# Antibody Fv variants against a flavodoxin-like domain

The binder covers a surface of helices and loops on a flavodoxin-like domain-containing protein. The site joins the C-terminal helix, the loop before it and part of a helix near the N-terminus, mixing hydrophobic side chains with charged and polar ones.

Target sequence: MKILMIGFSKTGNTYMLMDYLKQFNNSIVERRFNITEHIDIDIKEYDLIIVGSNTWGDGKIPKNCKDFIINNATRYNKKWIVFGTGNSIFAHFCRAVDSIKKILNDTDNTVLETFKYEQRFILNDLDNEQERKLDSIIKIISN

Starting Fv: VH: QVQLVQSGAEVKKPGASVKVSCKAFGYTFTDNYIHWVRQAPGQGLEWVGWIYPGNGNTNYAQKFQGRVTMTRDTSISTAYMELSRLRSDDTAVYYCARQQSVFRPLDIWGQGTMVTVSS VL: DIQMTQSPSSVSASVGDRVTIACRASESIHKLLNWYQQRPGKAPQLLIYAASKLHSGVPSRFSGSGSGTDFTLTINSLQPEDFATYYCQQGYKPSATFGGGTKLEIK

Predicted structure:
């Protein structure tokens, strides 16, 4: 199974979970982009796409992340894992994750799992639901 | 009652292979990891690897990569560990152990299977 | 790879004594540290998980503490059945790396 893990972040908070997940499968192809970078990644060769994004100021997906998802999801039928970070002080906590899932669900693509966490990824701060979801992701990606 | 029951003791010659079984009772076999841990006589615990029975994914200690194969049969809730090209220093008790998630400990252990490698 | 170092390798103590066993990780494992008890001729059994949480049925004389790299297991008022070998194990990385063990002998 070929896996692409791609992160879009302004502050690097998205990348902290990516660092942790990579330990479970060192064959994962990893790409990291700032939210202002142009990207042209084609997912044709991959079986599973792990996409991570922080929530933009008004609850939106970063434009380059949204363009990546729409361009590939309209061309291919893949399995996806969606994760992201946010700040629970704001009304739209991790809304980018929900928005990405909705875009993919409106296509023939499958979202296997989602994961949301507060700003920085800290294992000791996970609640039972977050532990279950993160363990589900690890079970899927491990090899 | 949650338990793991392992196959019986094995005596092998150097160069042979051994396949140890671990049958699970009392929990959903496909939702939990199975670890394999060995212990040479008078020595400590050494991790061999794990399998996730739900999808068959494995993770092996580098020391065993290329010699160990972990499989499962979900229809009988049984995990297997096969170690090939056996050497005398593979003589050990081999344990299977359950892990409910990566954030949880090895909470249920099998009784162990003695594997003796001698000429 | 995370190296797990236990000390001492063995300890002798009397029934009723307080015994402390140390475990050190080569890098931070947060609180993802487990302790196991292995009596002679038996499989290991879970004792403590998440550094300080007692497994079901474990007597309250056992306690664990620590985070990051330095952890301890404490047995208050040692009992004859506590004669065993104790192992720490990190749960932070995919491997289940164990410490070298501490043999507790009752004298």
């Amino acid at each position: 199974m070929k896996i692409l893990m791609i992160g879009f972040s302004k502050t690097g908070n998205t990348y902290m979970l990516m660092d942790y997940l990579k330990q479970f499968n060192n064959s994962i192809v990893e790409r990291r982009f700032n939210i202002t970078e142009h990207i042209d990644i084609d997912i044709k060769e991959y079986d599973l796409i792990i996409v991570g994004s922080n929530t933009w100021g008004d609850g939106k997906i970063p434009k380059n992340c949204k363009d990546f998802i729409i361009n590939n999801a309209t061309r291919y039928n893949k399995k996806w894992i969606v994760f992201g970070t946010g700040n629970s002080i704001f009304a739209h906590f991790c809304r980018a994750v929900d928005s990405i899932k909705k875009i993919l669900n409106d296509t023939d693509n499958t979202v296997l799992e989602t994961f949301k966490y507060e700003q920085r990824f800290i294992l000791n701060d996970l609640d039972n639901e977050q532990e279950r979801k993160l363990d589900s992701i690890i079970k899927i990606i491990s090899n | 009652q949650v338990q793991l029951v392992q196959s019986g003791a094995e005596v092998k010659k150097p160069g042979a292979s051994v396949k140890v079984s671990c049958k699970a009772f009392g929990y959903t076999f496909t939702d939990n990891y199975i670890h394999w841990v060995r212990q040479a006589p008078g020595q400590g615990l050494e991790w061999v690897g794990w399998i996730y029975p739900g999808n068959g994914n494995t993770n092996y200690a580098q020391k065993f990569q290329g010699r160990v194969t972990m499989t499962r049969d979900t229809s009988i809730s049984t995990a297997y560990m096969e170690l090939s090209r056996l050497r005398s220093d593979d003589t050990a008790v081999y344990y299977c152990a359950r892990q409910q998630s990566v954030f949880r400990p090895l909470d249920i252990w099998g009784q162990g299977t003695m594997v003796t490698v001698s000429s | 790879d995370i190296q797990m170092t236990q000390s001492p390798s063995s300890v002798s103590a009397s029934v009723g004594d307080r015994v402390t066993i140390a475990c050190r990780a080569s890098e931070s494992i947060h609180k993802l540290l487990n302790w196991y008890q292995q009596r002679p001729g038996k499989a290991p059994q879970l004792l403590i998980y998440a550094a300080s949480k007692l497994h079901s049925g474990v007597p309250s004389r056992f306690s664990g503490s620590g985070s990051g790299t330095d952890f301890t297991l404490t047995i208050n008022s040692l009992q004859p059945e506590d004669f065993a070998t104790y192992y720490c194990q990190q749960g932070y990385k995919p491997s289940a790396t164990f410490g070298g063990g501490t043999k507790l002998e009752i004298k």

Binder residues are marked HC (heavy chain) or LC (light chain), and unmarked residues belong to the target. Numbering is sequential along each chain. All structures and binding outcomes here are computed predictions, with no measurements behind them. Each design is made from, and compared with, the baseline: the best design so far.

## The C-terminal helix and the heavy-chain loops

HC S101Y replaces a CDR-H3 serine that rests against D135. The variant should bind less tightly than the baseline, according to the prediction. Its placement on the target is uncertain, so new contacts cannot be assigned. A broad, rigid ring may fit poorly beside this helix.

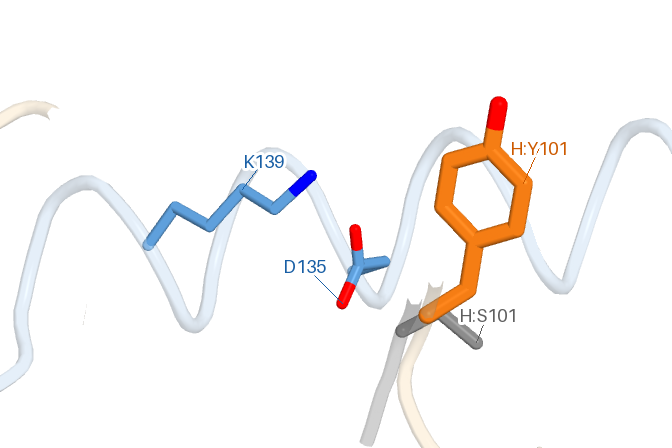
HC S101Y with D135 and K139, showing the old side chain in gray, the new one in orange and target residues in blue. In every panel, a dashed line is a polar contact in that particular model; some don't hold up in repeat predictions, and the text doesn't count them.

HC Y52S/N55W changes two CDR-H2 residues: the tyrosine lies against K139, and the asparagine hydrogen-bonds to that lysine's backbone. In this model, the pair appears to leave the binder worse at binding. No reliable pose emerges. Losing either the ring or the amide could weaken the hold on K139.

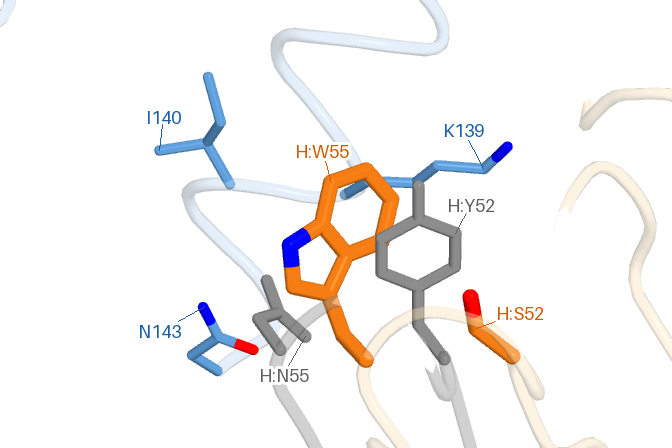
HC Y52S/N55W with K139, I140 and N143.

The binder is next altered by HC Y52D alone, at the same tyrosine beside K139. Its predicted grip loosens. The geometry is uncertain, but the result suggests that a ring along the lysine's hydrocarbon stem is worth more than a nearby opposite charge.

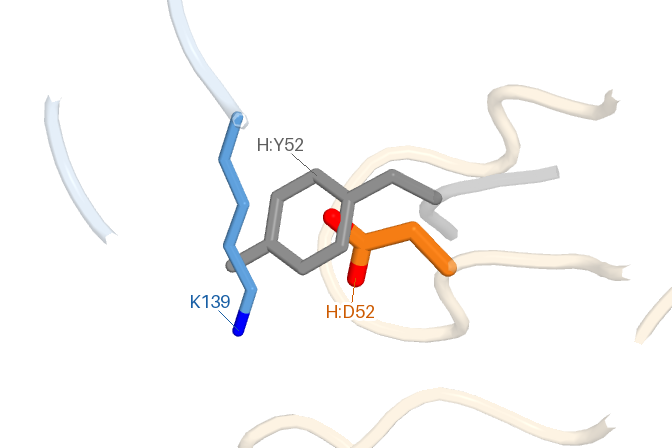
HC Y52D with K139.

HC F103Y adds a hydroxyl to a CDR-H3 ring that sits among L123, E131, L134 and D135. Carrying it, the binder is expected to bind worse than the baseline. The variant cannot be placed with confidence. Burying a polar group near the leucines may be costly.

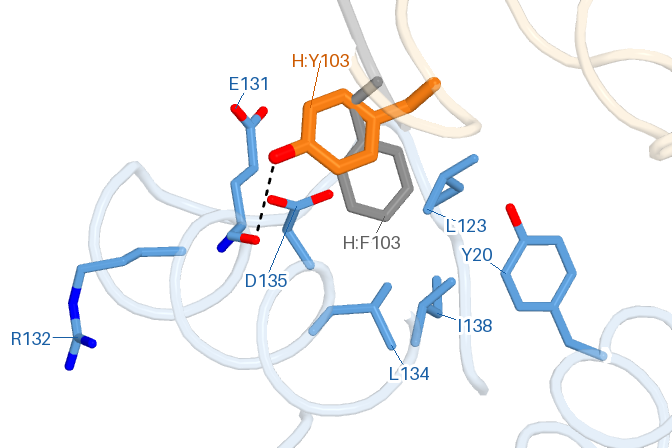
HC F103Y with Y20, L123 and nearby helix residues, including E131, L134 and D135.

## The two helices under CDR-L3 and CDR-H3

LC P94E puts an acid in place of the CDR-L3 proline that meets Q23 and F24. Predicted affinity is lower than the baseline's. The new contacts are unresolved, though a flexible, charged side chain is plausibly a poor substitute for a compact ring next to F24.

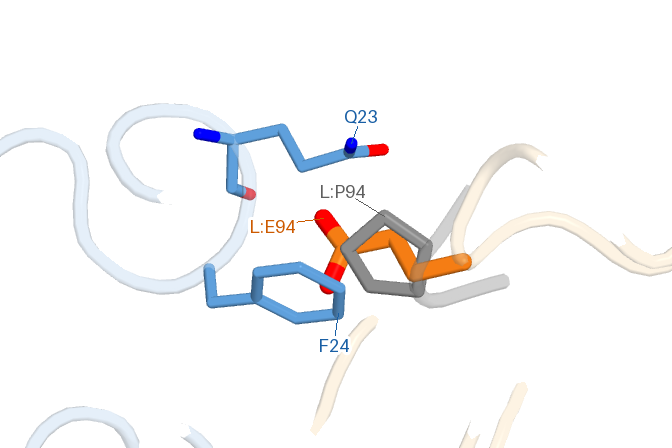
LC P94E with Q23 and F24.

HC S101K/LC L32W enlarges both the serine beside D135 and a CDR-L1 leucine touching L123. This variant is predicted to bind less tightly than the baseline. It has no dependable pose. Tryptophan may crowd the target loop, but its effect cannot be separated from the lysine's.

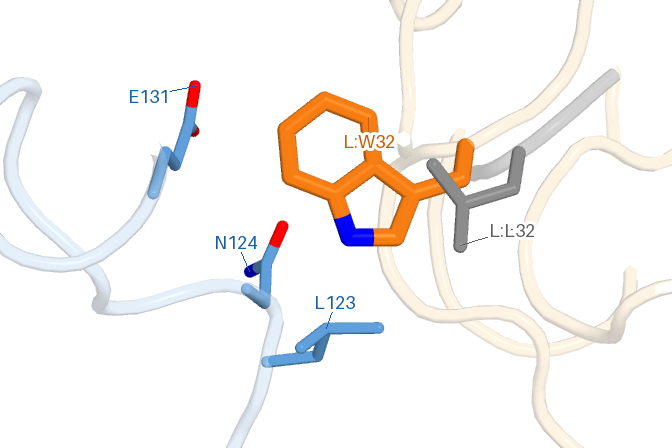
LC L32W with L123, N124 and E131.

HC S101P puts proline at the serine next to D135. In the model, this appears to make the Fv a worse binder. Its position on the target is unclear. Proline may distort CDR-H3 just where the HC V102 backbone hydrogen-bonds to D135.

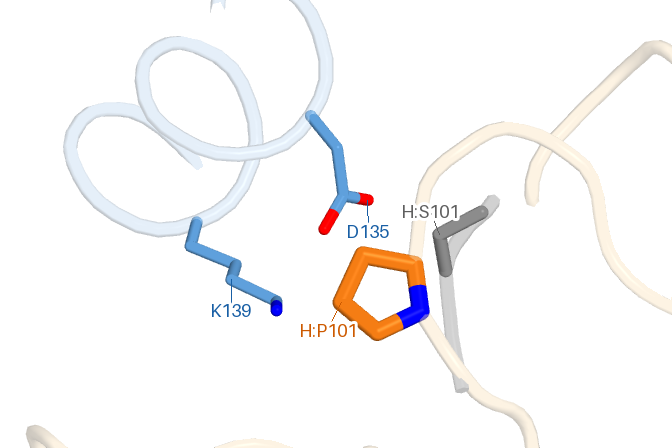
HC S101P, laid onto the earlier design's pose, with D135 and K139.

LC P94T exchanges the proline against Q23 and F24 for a small, uncharged residue. The computed grip is loosened, and the starting Fv remains the baseline. No trustworthy contacts are available. Since threonine and glutamate both fall short, proline's shape or backbone restraint probably matters.

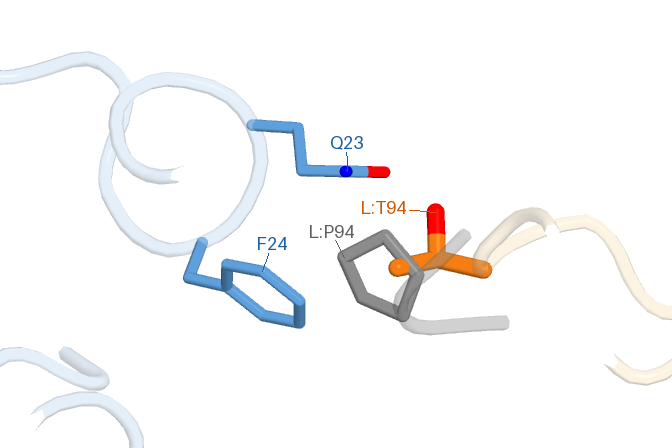
LC P94T with Q23 and F24.

HC S101R gives the serine position beside D135 a long, positive side chain. With it, the binder is predicted to bind far better, and this design becomes the baseline. The arginine forms a salt bridge with E131, hydrogen-bonds to N128 and lies along E131, R132 and D135. Elsewhere, HC R104 gains a salt bridge to E131, HC W50 meets F24 and LC Y92 makes a backbone hydrogen bond to Y20, while HC F103 loses contact with D135.

Arginine's reach and its guanidinium group probably suit this acidic stretch in a way that serine, tyrosine and proline cannot. Whether charge alone would suffice is open, because lysine appears only alongside another mutation.

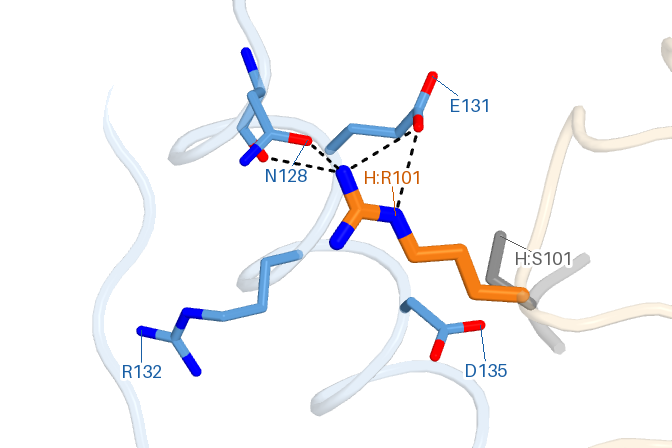
HC S101R with N128, E131, R132 and D135.

LC K93G removes a CDR-L3 side chain that leans on Q23. Computed affinity is higher than the baseline's, and the mutation is carried forward. Glycine only grazes Q23, and the contacts of HC W50 with F24 and HC F103 with E131 drop away. The contacts do not explain the gain; backbone freedom just before LC P94 might.

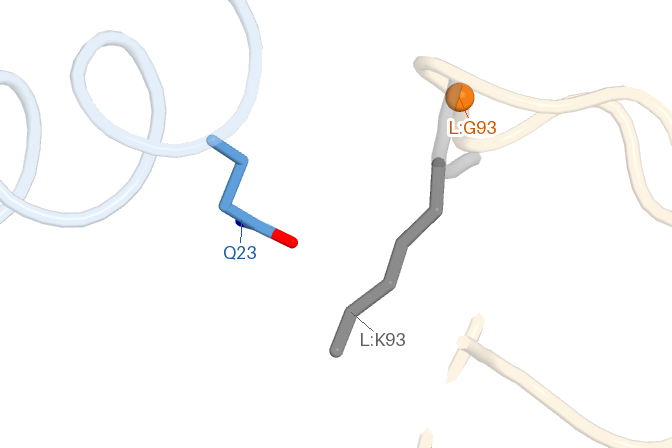
LC K93G with Q23.

## The L123 loop and the end of the C-terminal helix

HC N55E/LC H30V replaces the asparagine bonded to the K139 backbone and a CDR-L1 histidine that, in this baseline, touches L123 and hydrogen-bonds to N124. The variant is expected to bind far less tightly. Both hydrogen bonds disappear: glutamate hardly reaches K139, and valine simply rests against N124. HC Y52 gains a hydrogen bond to K139, which apparently does not compensate. Either mutation could be responsible.

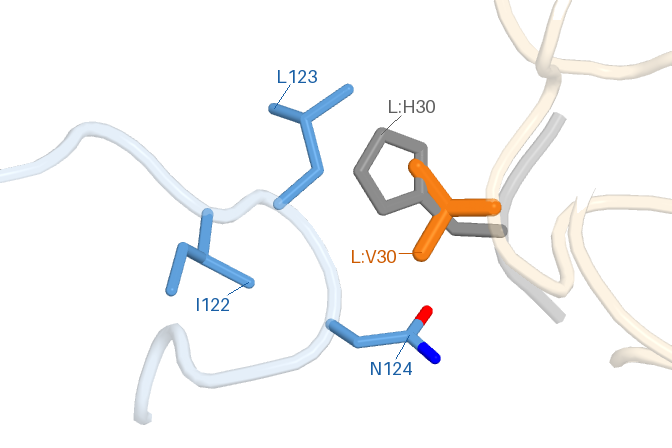
LC H30V with I122, L123 and N124.

LC H30Y/Y92L changes that histidine at L123 and N124, together with a CDR-L3 tyrosine that contacts Y20 and L123. In this model, the pair appears to improve binding, and both mutations join the baseline. LC Y30 gives up the hydrogen bond but spreads across I122, L123 and N124. LC L92 keeps the old contacts, including the backbone hydrogen bond to Y20. Wider coverage of the loop is a plausible reason, although neither mutation is tested alone.

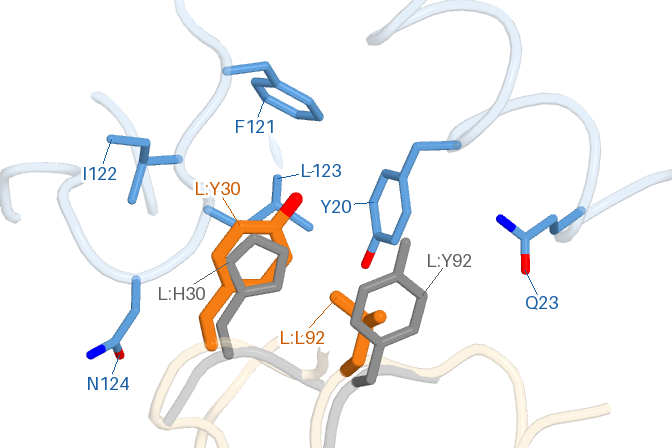
LC H30Y/Y92L with Y20, Q23, F121, I122, L123 and N124.

HC N55W/LC Y30E alters the asparagine that bonds to the K139 backbone and the tyrosine covering I122 to N124. The modelled grip is greatly loosened. Tryptophan lies against K139 and I140 without the hydrogen bond, and HC D31 loses its backbone bond to K139. Glutamate keeps the loop contacts and adds hydrogen bonds to the L123 and N124 backbone, while HC Y52 bonds to K139 and LC L32 touches L123. The lost bonds at K139, or the cost of partly burying an acid, may outweigh these additions.

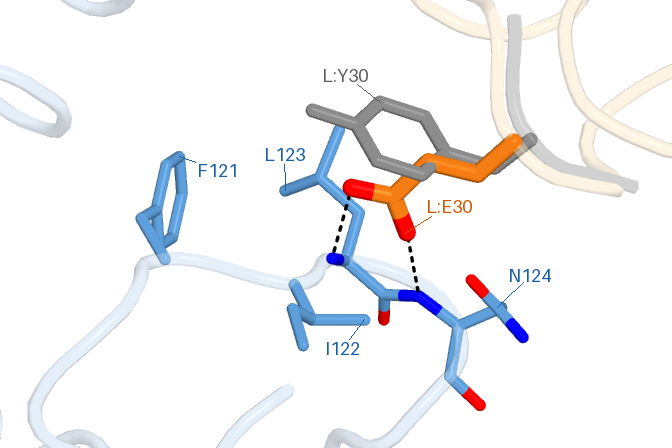
LC Y30E with F121, I122, L123 and N124.

## The Y20 to F24 patch and CDR-L3

LC L92Y/P94K restores tyrosine where leucine contacts Y20 and L123, and replaces the proline against Q23 and F24. Predicted affinity falls below the baseline's. Both positions keep their partners, the lysine adds a backbone hydrogen bond to Q23, and HC F103 reaches L126, so the contacts do not account for the decline. Loss of the proline would fit the other results at LC position 94, but the tyrosine may contribute.

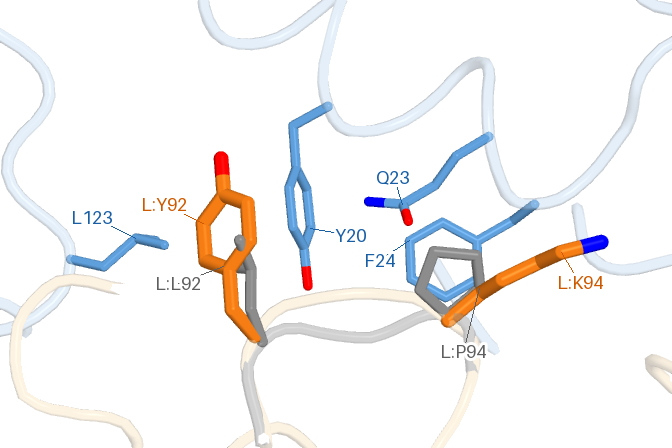
LC L92Y/P94K with Y20, Q23, F24 and L123.

LC G93S adds a small side chain where glycine only brushes Q23 and F24. By the prediction, it should bind less tightly, and the baseline stands. Serine makes just a glancing contact with Q23. Glycine outranks both lysine and serine, which suggests that this loop prefers a backbone shape easiest to adopt without a side chain.

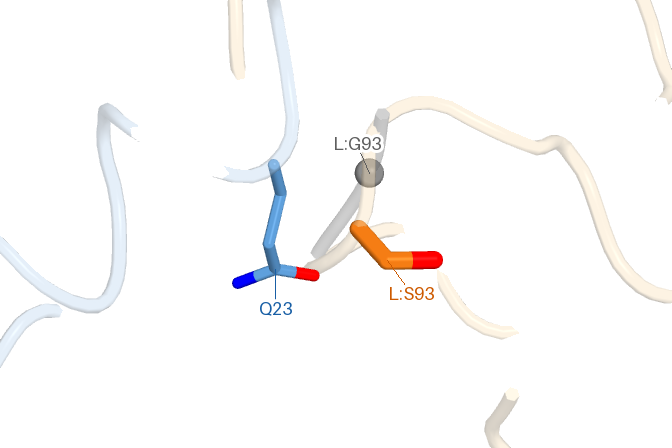
LC G93S with Q23.

## The whole interface

The best design overall carries HC S101R and LC H30Y/Y92L/K93G. It is predicted to bind far better than the starting Fv, and its interface is modelled with confidence.

Final Fv: VH: QVQLVQSGAEVKKPGASVKVSCKAFGYTFTDNYIHWVRQAPGQGLEWVGWIYPGNGNTNYAQKFQGRVTMTRDTSISTAYMELSRLRSDDTAVYYCARQQRVFRPLDIWGQGTMVTVSS VL: DIQMTQSPSSVSASVGDRVTIACRASESIYKLLNWYQQRPGKAPQLLIYAASKLHSGVPSRFSGSGSGTDFTLTINSLQPEDFATYYCQQGLGPSATFGGGTKLEIK

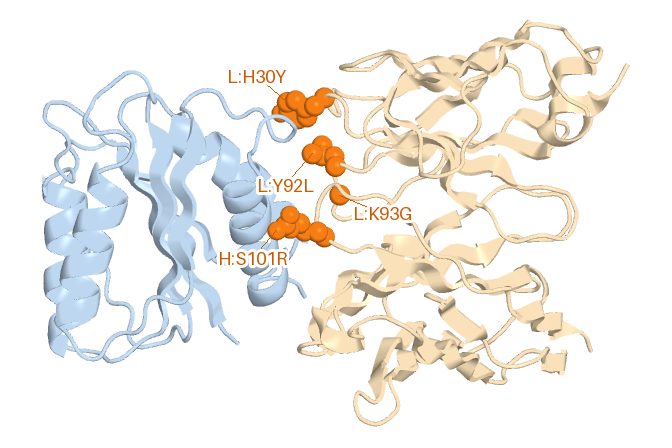
The whole final complex, with the target in pale blue, the binder in pale orange and side chains that differ from the start as orange spheres.

On the acidic face of the C-terminal helix, the predictions favor arginine at HC position 101, reaching N128 and sharing E131 with HC R104. HC Y33 and the HC V102 backbone hydrogen-bond to D135, and the plain ring of HC F103 meets Y20, L123 and L134. At the helix end, they favor keeping aromatic HC Y52 against K139, with the amides of HC N55 and HC N57 bonded to the target backbone.

On the light-chain side, they favor LC Y30 across I122 to N124, paired with LC L92 against Y20 and L123. These accompany LC G93, with no side chain, and the rigid LC P94 against Q23 and F24.

The predictions argue against tyrosine or proline at HC position 101, a hydroxyl on HC F103, a small polar replacement for HC Y52, and giving up LC G93 or LC P94. Replacing HC N55 also looks unfavorable, though it is seen only in combinations. Added contacts alone do not ensure better predicted binding on this surface.